Interviewer: How does a small helical protein grip a site where exposed aromatic and aliphatic side chains lie among charged ones? That is the problem posed by our target, the regulator of nucleoside diphosphate kinase.

Target sequence: MKPEITVSTSDLERLEGLLSKPPTRNRSDLDGLRAELDRANILDTDGMPADVIMMNSRARFREETSGREYELTLAWPHEANAADGKVSIFSPAGSALLGLSVGQCIDWQTPEGHAIQLRVLAVSHGA

Starting binder: NEESEDEIEEIVDDIFDIGELLLGDEPDDEEVWIKFFKKIMKNNGVSEKDQEKIQKLFKKRMKKYKEKKKKKQ

Backbone model:
């Protein structure tokens, strides 16, 4: 069961706008994100907790088995550049990250059965 | 600090595991993966010498990874 996410009103409005328009409207791989947004805890942007991943947040993670740290920025699709660490909101990883807070984990299992647990260590907002 | 050969192998294994999670919809663009993970390795204190070893091993293994990905699709 996925944890409840927290999303700002401004991010939600823009996400719903993008998700409702072709060709994105027809992408069934985004149905998980649509479902998360439908049940999300919605707060005004100025009321968002500082430790919650929002659009354009930079987030640092620890993979708990190796202890290695990873960093990425959650980005709008037209601003995404994976080589610069900017992961699109509409990618599988981006969709899983939105609304998580410091201390929460992404639990994932590779096709080969390796468990990955990425714990959010820090979130910074803005640019 | 230089990494042992075993640590080089482990880092490459992690690149494929984490890359599938974070970058998995771009499996054919190994240069994007290399550039993304270069920053990660630098932030984790991996020397440039060891980064070159890791990149060589990563490219060698990427051919196998792409074949596995195609078969599972």
């Amino acid at each position: 069961m996925k944890p409840e996410i927290t999303v700002s009103t401004s991010d939600l409005e823009r996400l719903e706008g993008l998700l409702s328009k072709p060709p994105t409207r027809n992408r069934s791989d985004l149905d998980g994100l649509r479902a998360e947004l439908d049940r999300a805890n919605i707060l005004d942007t100025d009321g968002m907790p500082a430790d919650v991943i929002m659009m354009n947040s930079r987030a640092r993670f620890r993979e708990e088995t190796s202890g290695r740290e990873y960093e990425l920025t959650l980005a709008w699709p037209h601003e995404a550049n994976a080589a610069d660490g900017k992961v699109s909101i509409f990618s599988p990883a981006g969709s899983a990250l939105l609304g998580l807070s410091v201390g929460q984990c992404i639990d994932w299992q590779t096709p080969e059965g390796h468990a990955i647990q990425l714990r959010v260590l820090a979130v910074s907002h803005g640019a | 600090n230089e990494e042992s050969e075993d640590e080089i192998e482990e880092i490459v294994d992690d690149i494929f595991d984490i890359g599938e999670l974070l970058l998995g919809d771009e499996p054919d663009d190994e240069e994007v993966w290399i550039k993304f993970f270069k920053k990660i390795m630098k932030n984790n204190g991996v020397s440039e010498k060891d980064q070159e070893k890791i990149q060589k091993l990563f490219k060698k293994r990427m051919k196998k990874y792409k074949e596995k990905k195609k078969k599972k699709q």

Designer: It has to cover the greasy surface without stranding charges away from water. At the start, the binder's first helix lies against the target's Tyr70, Leu72, Trp108 and Ile116, its Asp14 pairs with the target's Arg68, and its second helix reaches the target's loop around Ala82. All structures and rankings here are predictions, untested by experiment.

Interviewer: What comes of the binder mutations D14E, K39R and N43L in round one?

Designer: They are predicted to stabilize the complex and are carried forward. Glu14, longer than aspartate, keeps the salt bridge to the target's Arg68 and adds hydrogen bonds to Ser66 and Tyr70, though it approaches the like-charged Glu63. Arg39 meets the target's Asp84, and Leu43 rests on its Arg60, Glu69 and Tyr70. Any of them could contribute.

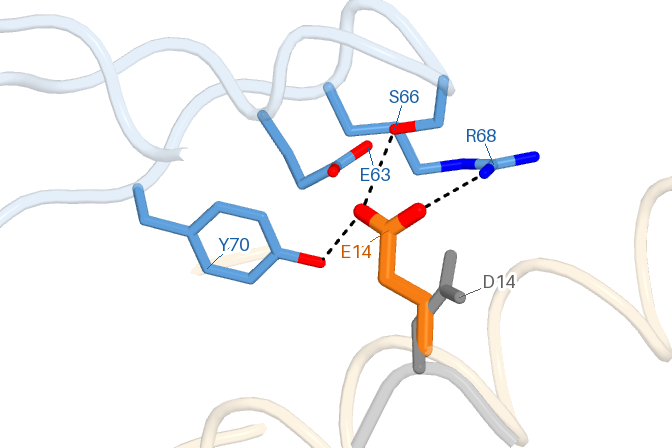
D14E beside the target's Glu63, Ser66, Arg68 and Tyr70, with the old side chain gray, the new one orange and target residues blue. Each close-up shows one of several predicted models, with close polar atoms joined by dashes; the discussion ignores those that don't recur across predictions.

Interviewer: Round two tries E7D, E10N, L22K and K35R.

Designer: It ranks far lower than the best design so far and is dropped. Lys22 puts a charge against the target's nonpolar Leu72 and Val87, probably at a cost in lost hydration. The other mutations change few contacts.

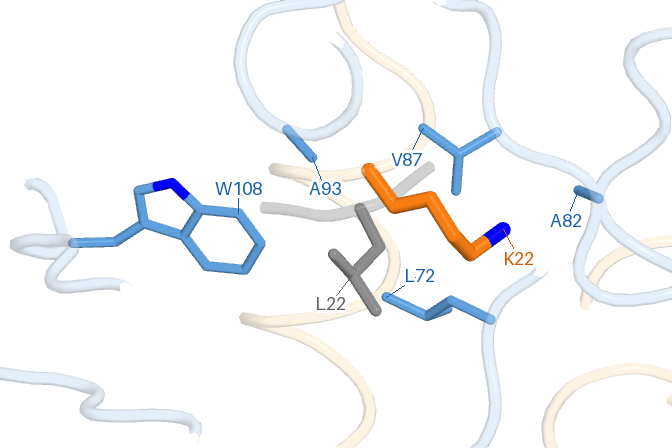
L22K near the target's Leu72, Val87 and Trp108.

Interviewer: What about K35E, R39V and L43N in round three?

Designer: The design ranks lower and is set aside. Val39 no longer reaches the target's Asp84, and Asn43 gives up the leucine's contacts with Arg60, Glu69 and Tyr70. That lost coverage may explain it.

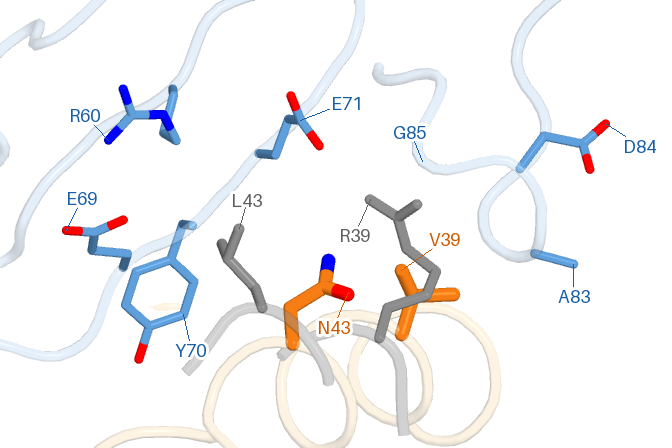
L43N and R39V with the target's Glu69, Tyr70 and Asp84.

Interviewer: Round four brings E9K, L22M and K72S.

Designer: The ranking holds level, so nothing is adopted. Met22 preserves the nonpolar contact with the target's Leu72 and also touches Ala93. Binder positions 9 and 72 have little to do with the interface.

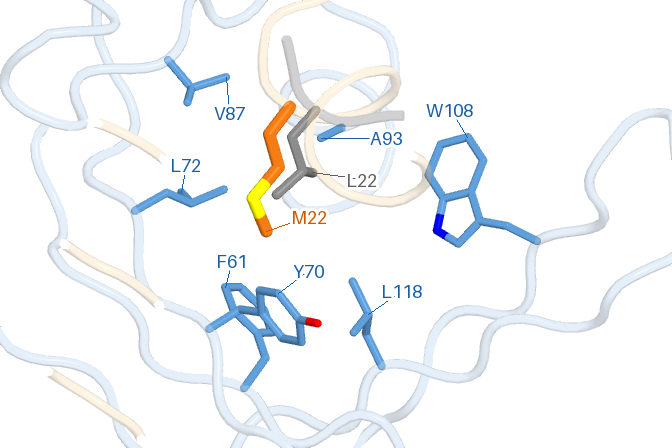
L22M near the target's Leu72, Val87 and Ala93.

Interviewer: And L21M, L22M, L23H and I40V in round five?

Designer: They rank about the same, and the round-one design stays. Met21 adds the target's Pro92 to its Trp108 contact, Met22 spreads toward Val87, and Val40 still meets Tyr70. His23, however, only grazes the target's Ala82, where leucine sat snugly. Gains and losses may cancel.

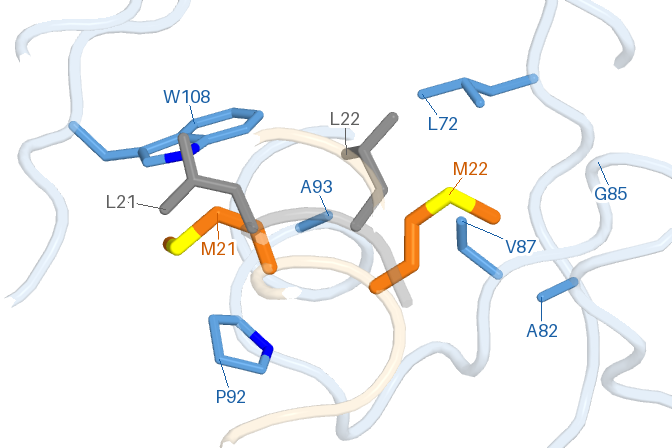
L22M and L21M with the target's Leu72, Val87, Pro92 and Trp108.

Interviewer: Round six combines E20R, L21M, L23F and I40V.

Designer: This ranks higher and becomes the best design so far. Arg20 forms a salt bridge with the target's Glu112, where glutamate had no steady partner. Phe23 extends from the target's Ala82 across Gly85 and Val87. Since L21M and I40V also appear in the level fifth round, the new charge and ring are the likelier contributors.

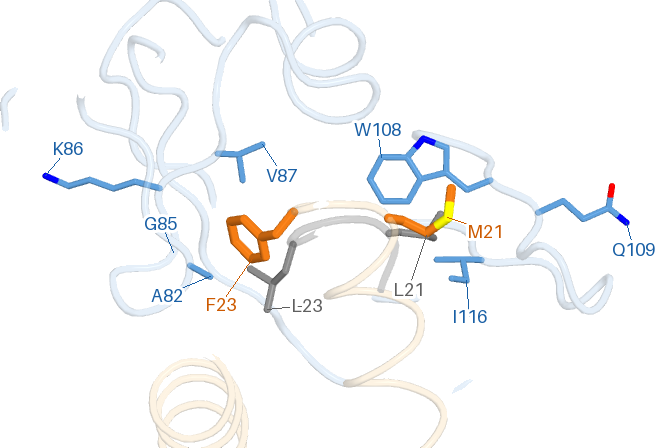
L21M and L23F with the target's Ala82, Gly85, Val87 and Trp108.

Interviewer: How do R20F, K35N, R39K and N44H fare in round seven?

Designer: They are predicted to destabilize the complex greatly and are discarded. Phe20 trades the bridge to the target's Glu112 for contact with Pro111. Lys39 pairs with the target's Asp84 but not Glu71, which arginine had engaged. His44 keeps a hydrogen bond to the target's Glu69 backbone while leaving Arg68, and Asn35 loosens from Ala83. The damage may be cumulative.

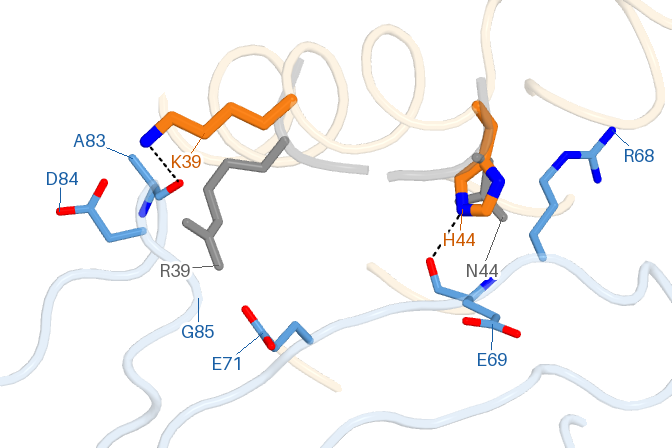
R39K and N44H near the target's Arg68, Glu69, Glu71 and Asp84.

Interviewer: Round eight has L22M, F36H and K63R.

Designer: The ranking hardly moves, and none is kept. Met22 holds the target's Leu72 and Val87 but lets go of Trp108. The binder's Phe36 was by now only brushing the target, and its position 63 makes no lasting contact.

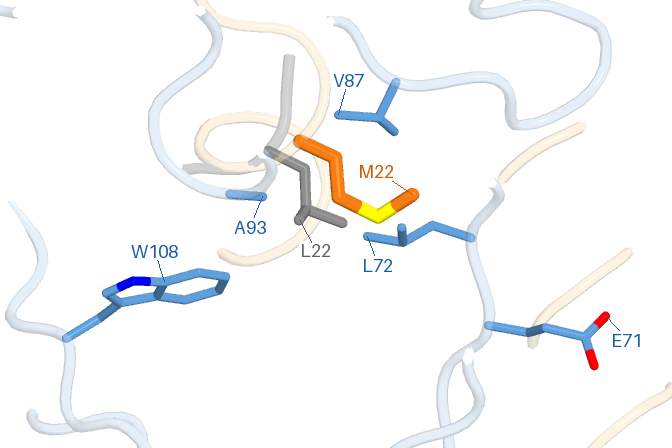
L22M beside the target's Leu72, Val87 and Trp108.

Interviewer: What happens with I15Y, D17W, R20H and F36G in round nine?

Designer: They rank about even and are left behind. Tyr15 retains contact with the target's Tyr70, and Trp17 covers its Thr110, Pro111 and Glu112, removing an acid from beside another acid. His20 loses the bridge to Glu112, but the binder's Arg61 picks one up, perhaps compensating.

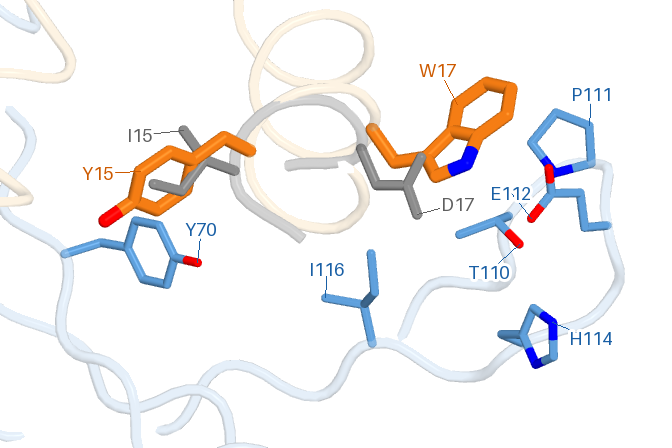
D17W and I15Y with the target's Tyr70, Thr110, Pro111 and Glu112.

Interviewer: Round ten is I11Y, E14T, I15W and L22V.

Designer: It ranks lower, so round six stands. Thr14 appears too short for glutamate's polar network with the target's Ser66, Arg68 and Tyr70. Trp15 loses that tyrosine too, and the smaller Val22 keeps the target's Leu72 without Val87 or Trp108.

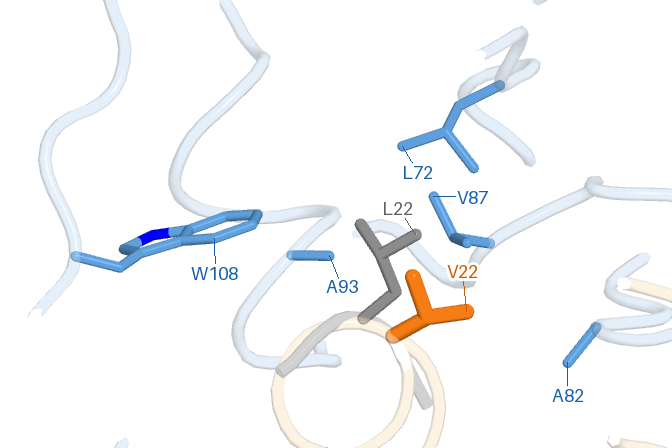
L22V near the target's Leu72, Val87 and Trp108.

Interviewer: And round eleven, with R20A, L22Y, R39K and N44L?

Designer: These rank far lower and are rejected. The binder has no reliable placement, so its new contacts cannot be read. Alanine cannot form the old bridge to the target's Glu112, leucine lacks asparagine's hydrogen-bonding amide, and tyrosine may crowd the target's Leu72, but those explanations are conjecture.

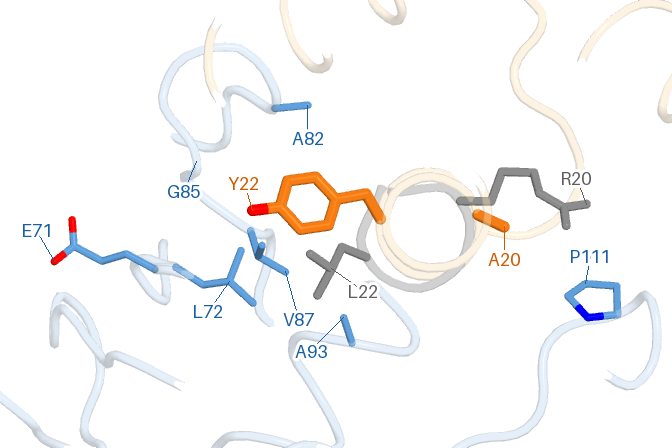
L22Y and R20A with the target's Leu72, Val87 and Pro111.

Interviewer: Round twelve makes M21L, F23D and R39S.

Designer: The set is predicted to destabilize the complex and is not retained. Leu21 still meets the target's Trp108. Asp23, though, abandons the phenyl ring's coverage of the target's Ala82, Gly85 and Val87, and Ser39 reaches neither Glu71 nor Asp84. Both losses probably loosen the hold on that loop.

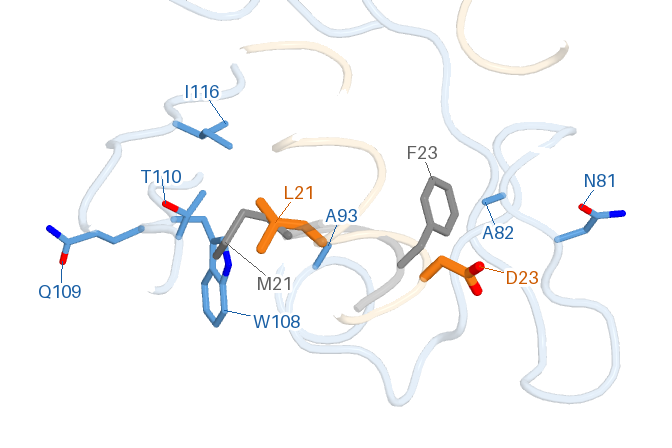
M21L and F23D near the target's Ala82 and Trp108.

Interviewer: What of E10L, R20Q, R39E and N44Y in round thirteen?

Designer: The design falls far lower in the ranking and is dropped. Replacing the arginines removes the bridges to the target's Glu112 and Glu71, and Glu39 brings negative charge toward an acidic area, which seems unfavorable. Tyr44 hydrogen-bonds to the target's Glu69 but loses Arg68.

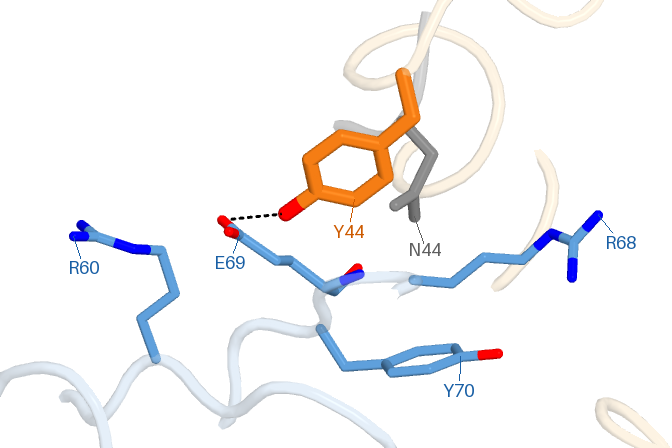
N44Y beside the target's Arg68, Glu69 and Tyr70.

Interviewer: Round fourteen tries E14Y, D17Q and F23K.

Designer: It ranks much lower and goes no further. Tyr14 leans on the target's Thr65 and Ser66 without the former salt bridge or hydrogen bonds, and Lys23 scarcely reaches its Ala82. Gln17 gains a hydrogen bond to the target's Glu112, apparently too little to compensate.

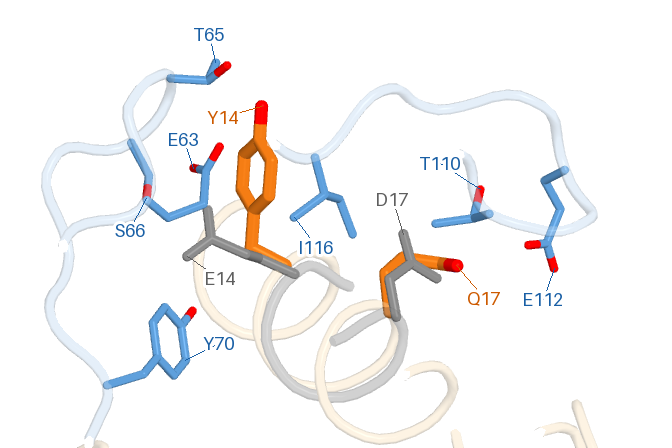
E14Y and D17Q with the target's Thr65, Ser66, Thr110 and Glu112.

Interviewer: What does K70R do alone in round fifteen?

Designer: It leaves the ranking essentially unchanged and is not adopted. This position on the binder's third helix has no steady partner with either side chain.

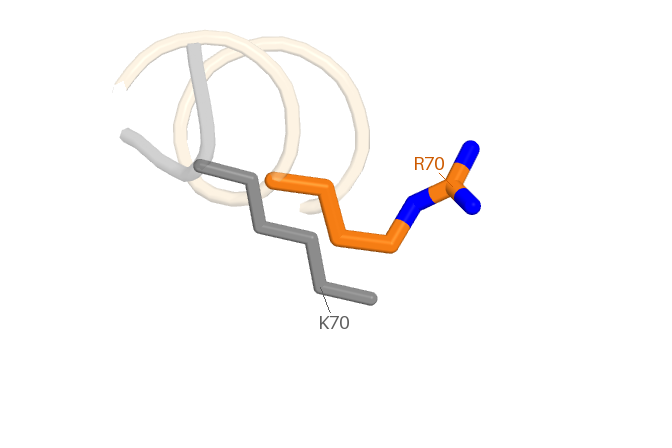
K70R, with no target residue close enough to be drawn.

Interviewer: Round sixteen has I11M, E14D, F23L and N44T.

Designer: Together they are predicted to destabilize the complex sharply, so they are discarded. Met11 and Asp14 still engage the target's Arg68, but aspartate loses the hydrogen bonds to Ser66 and Tyr70. Leu23 covers only the target's Ala82, and Thr44 loses the bond to its Glu69 backbone. Even conservative swaps seem costly when they shorten reach.

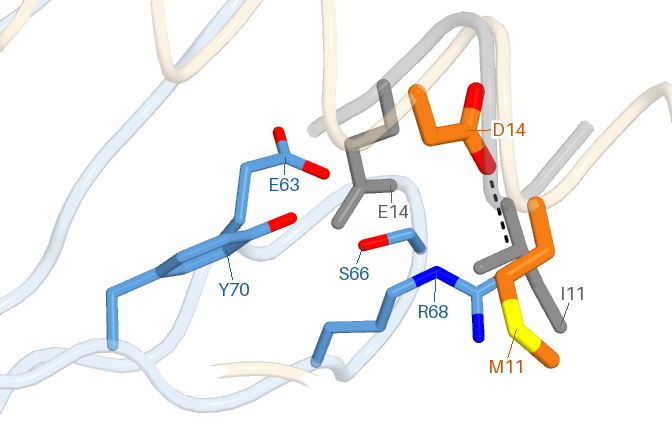
E14D and I11M near the target's Ser66, Arg68 and Tyr70.

Interviewer: And F36H by itself in round seventeen?

Designer: It ranks about the same, and phenylalanine stays. The ring only skimmed the target's Ala82 and Ala83, and histidine makes no steady contact, so there seems to be little to lose here.

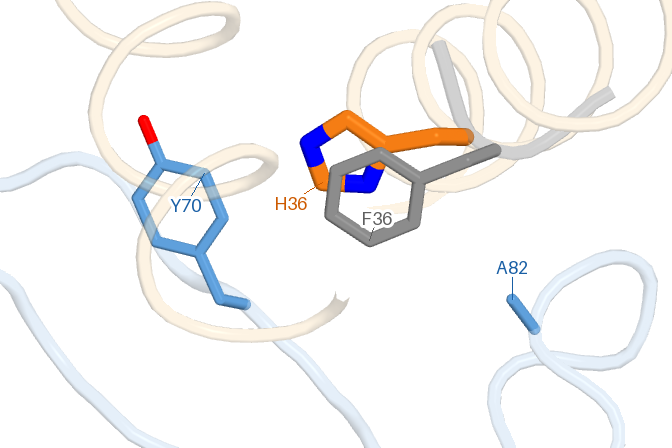
F36H with the target's Tyr70 and Ala82.

Interviewer: Round eighteen introduces L22M, G24E, M62Y and K66L.

Designer: They are predicted to stabilize the complex and give the new best design so far. Where glycine offered nothing, Glu24 forms a salt bridge with the target's Arg27, hydrogen-bonds to Ser88 and lies against Phe90 and Ser91. Met22 gains a backbone hydrogen bond to that Ser91, while Phe23 withdraws from the target's Gly85 and Val87. Binder positions 62 and 66 make no lasting contact, and L22M has appeared in level rounds, so Glu24 is the likeliest cause, though it is not isolated.

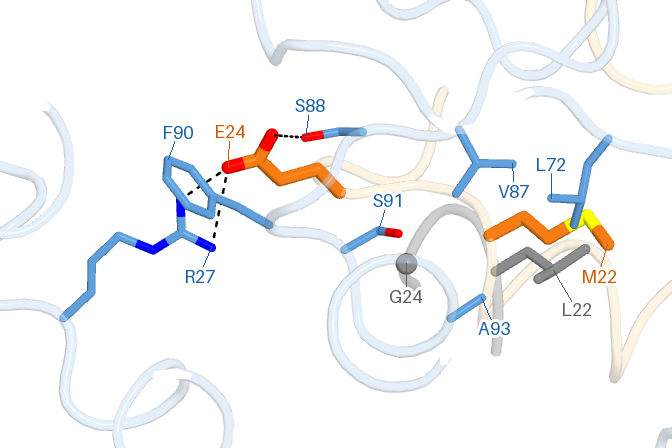
L22M and G24E with the target's Arg27, Leu72, Ser88, Phe90 and Ser91.

Interviewer: What about F23W in round nineteen?

Designer: It ranks higher and is kept, with the credit going to this single mutation. Phenylalanine touched just the target's Ala82, whereas tryptophan spans Ala82 and Ala83. The broader ring probably buries more of this loop, outweighing minor contact losses elsewhere.

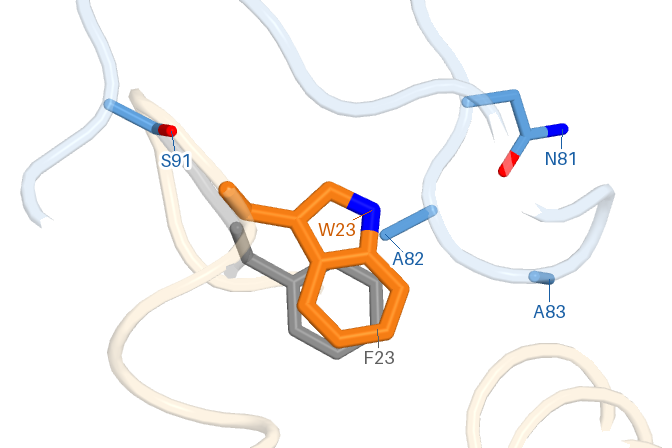
F23W beside the target's Asn81, Ala82 and Ala83.

Interviewer: Which design is best overall?

Designer: That one, carrying the mutations of rounds one, six, eighteen and nineteen. It ranks far higher than the start, with a confidently predicted interface.

Final binder: NEESEDEIEEIVDEIFDIGRMMWEDEPDDEEVWIKFFKRVMKLNGVSEKDQEKIQKLFKKRYKKYLEKKKKKQ

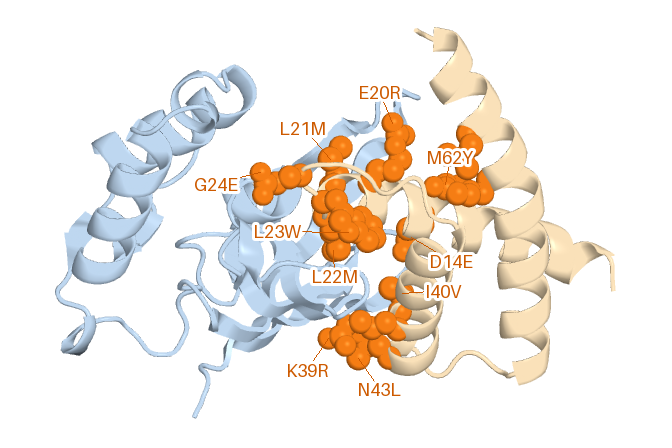
The final complex, with the target pale blue, the binder pale orange and side chains that differ from the start as orange spheres.

Interviewer: So what does this target want from a binder?

Designer: The predictions favor a nonpolar center: the binder's Ile18 and Val40 against the target's Tyr70, with Leu43 alongside, methionine or leucine at 21 against Trp108, and either of those at 22 against Leu72 and Val87. At 23 they favor a large aromatic ring, tryptophan above phenylalanine, over the target's Ala82 and Ala83.

Around that center, they favor polar side chains that reach their partners: Glu14 for the target's Ser66, Arg68 and Tyr70, Glu24 for its Arg27 and Ser88, Arg20 for its Glu112, Arg39 for its Glu71 and Asp84, and Asn44 for its Glu69 backbone.

They argue against charge at binder positions 22 and 23, shortening Glu14, and replacing Arg39 or Asn44, although that evidence comes from grouped mutations. Position 36 and the third-helix positions tried appear to offer little.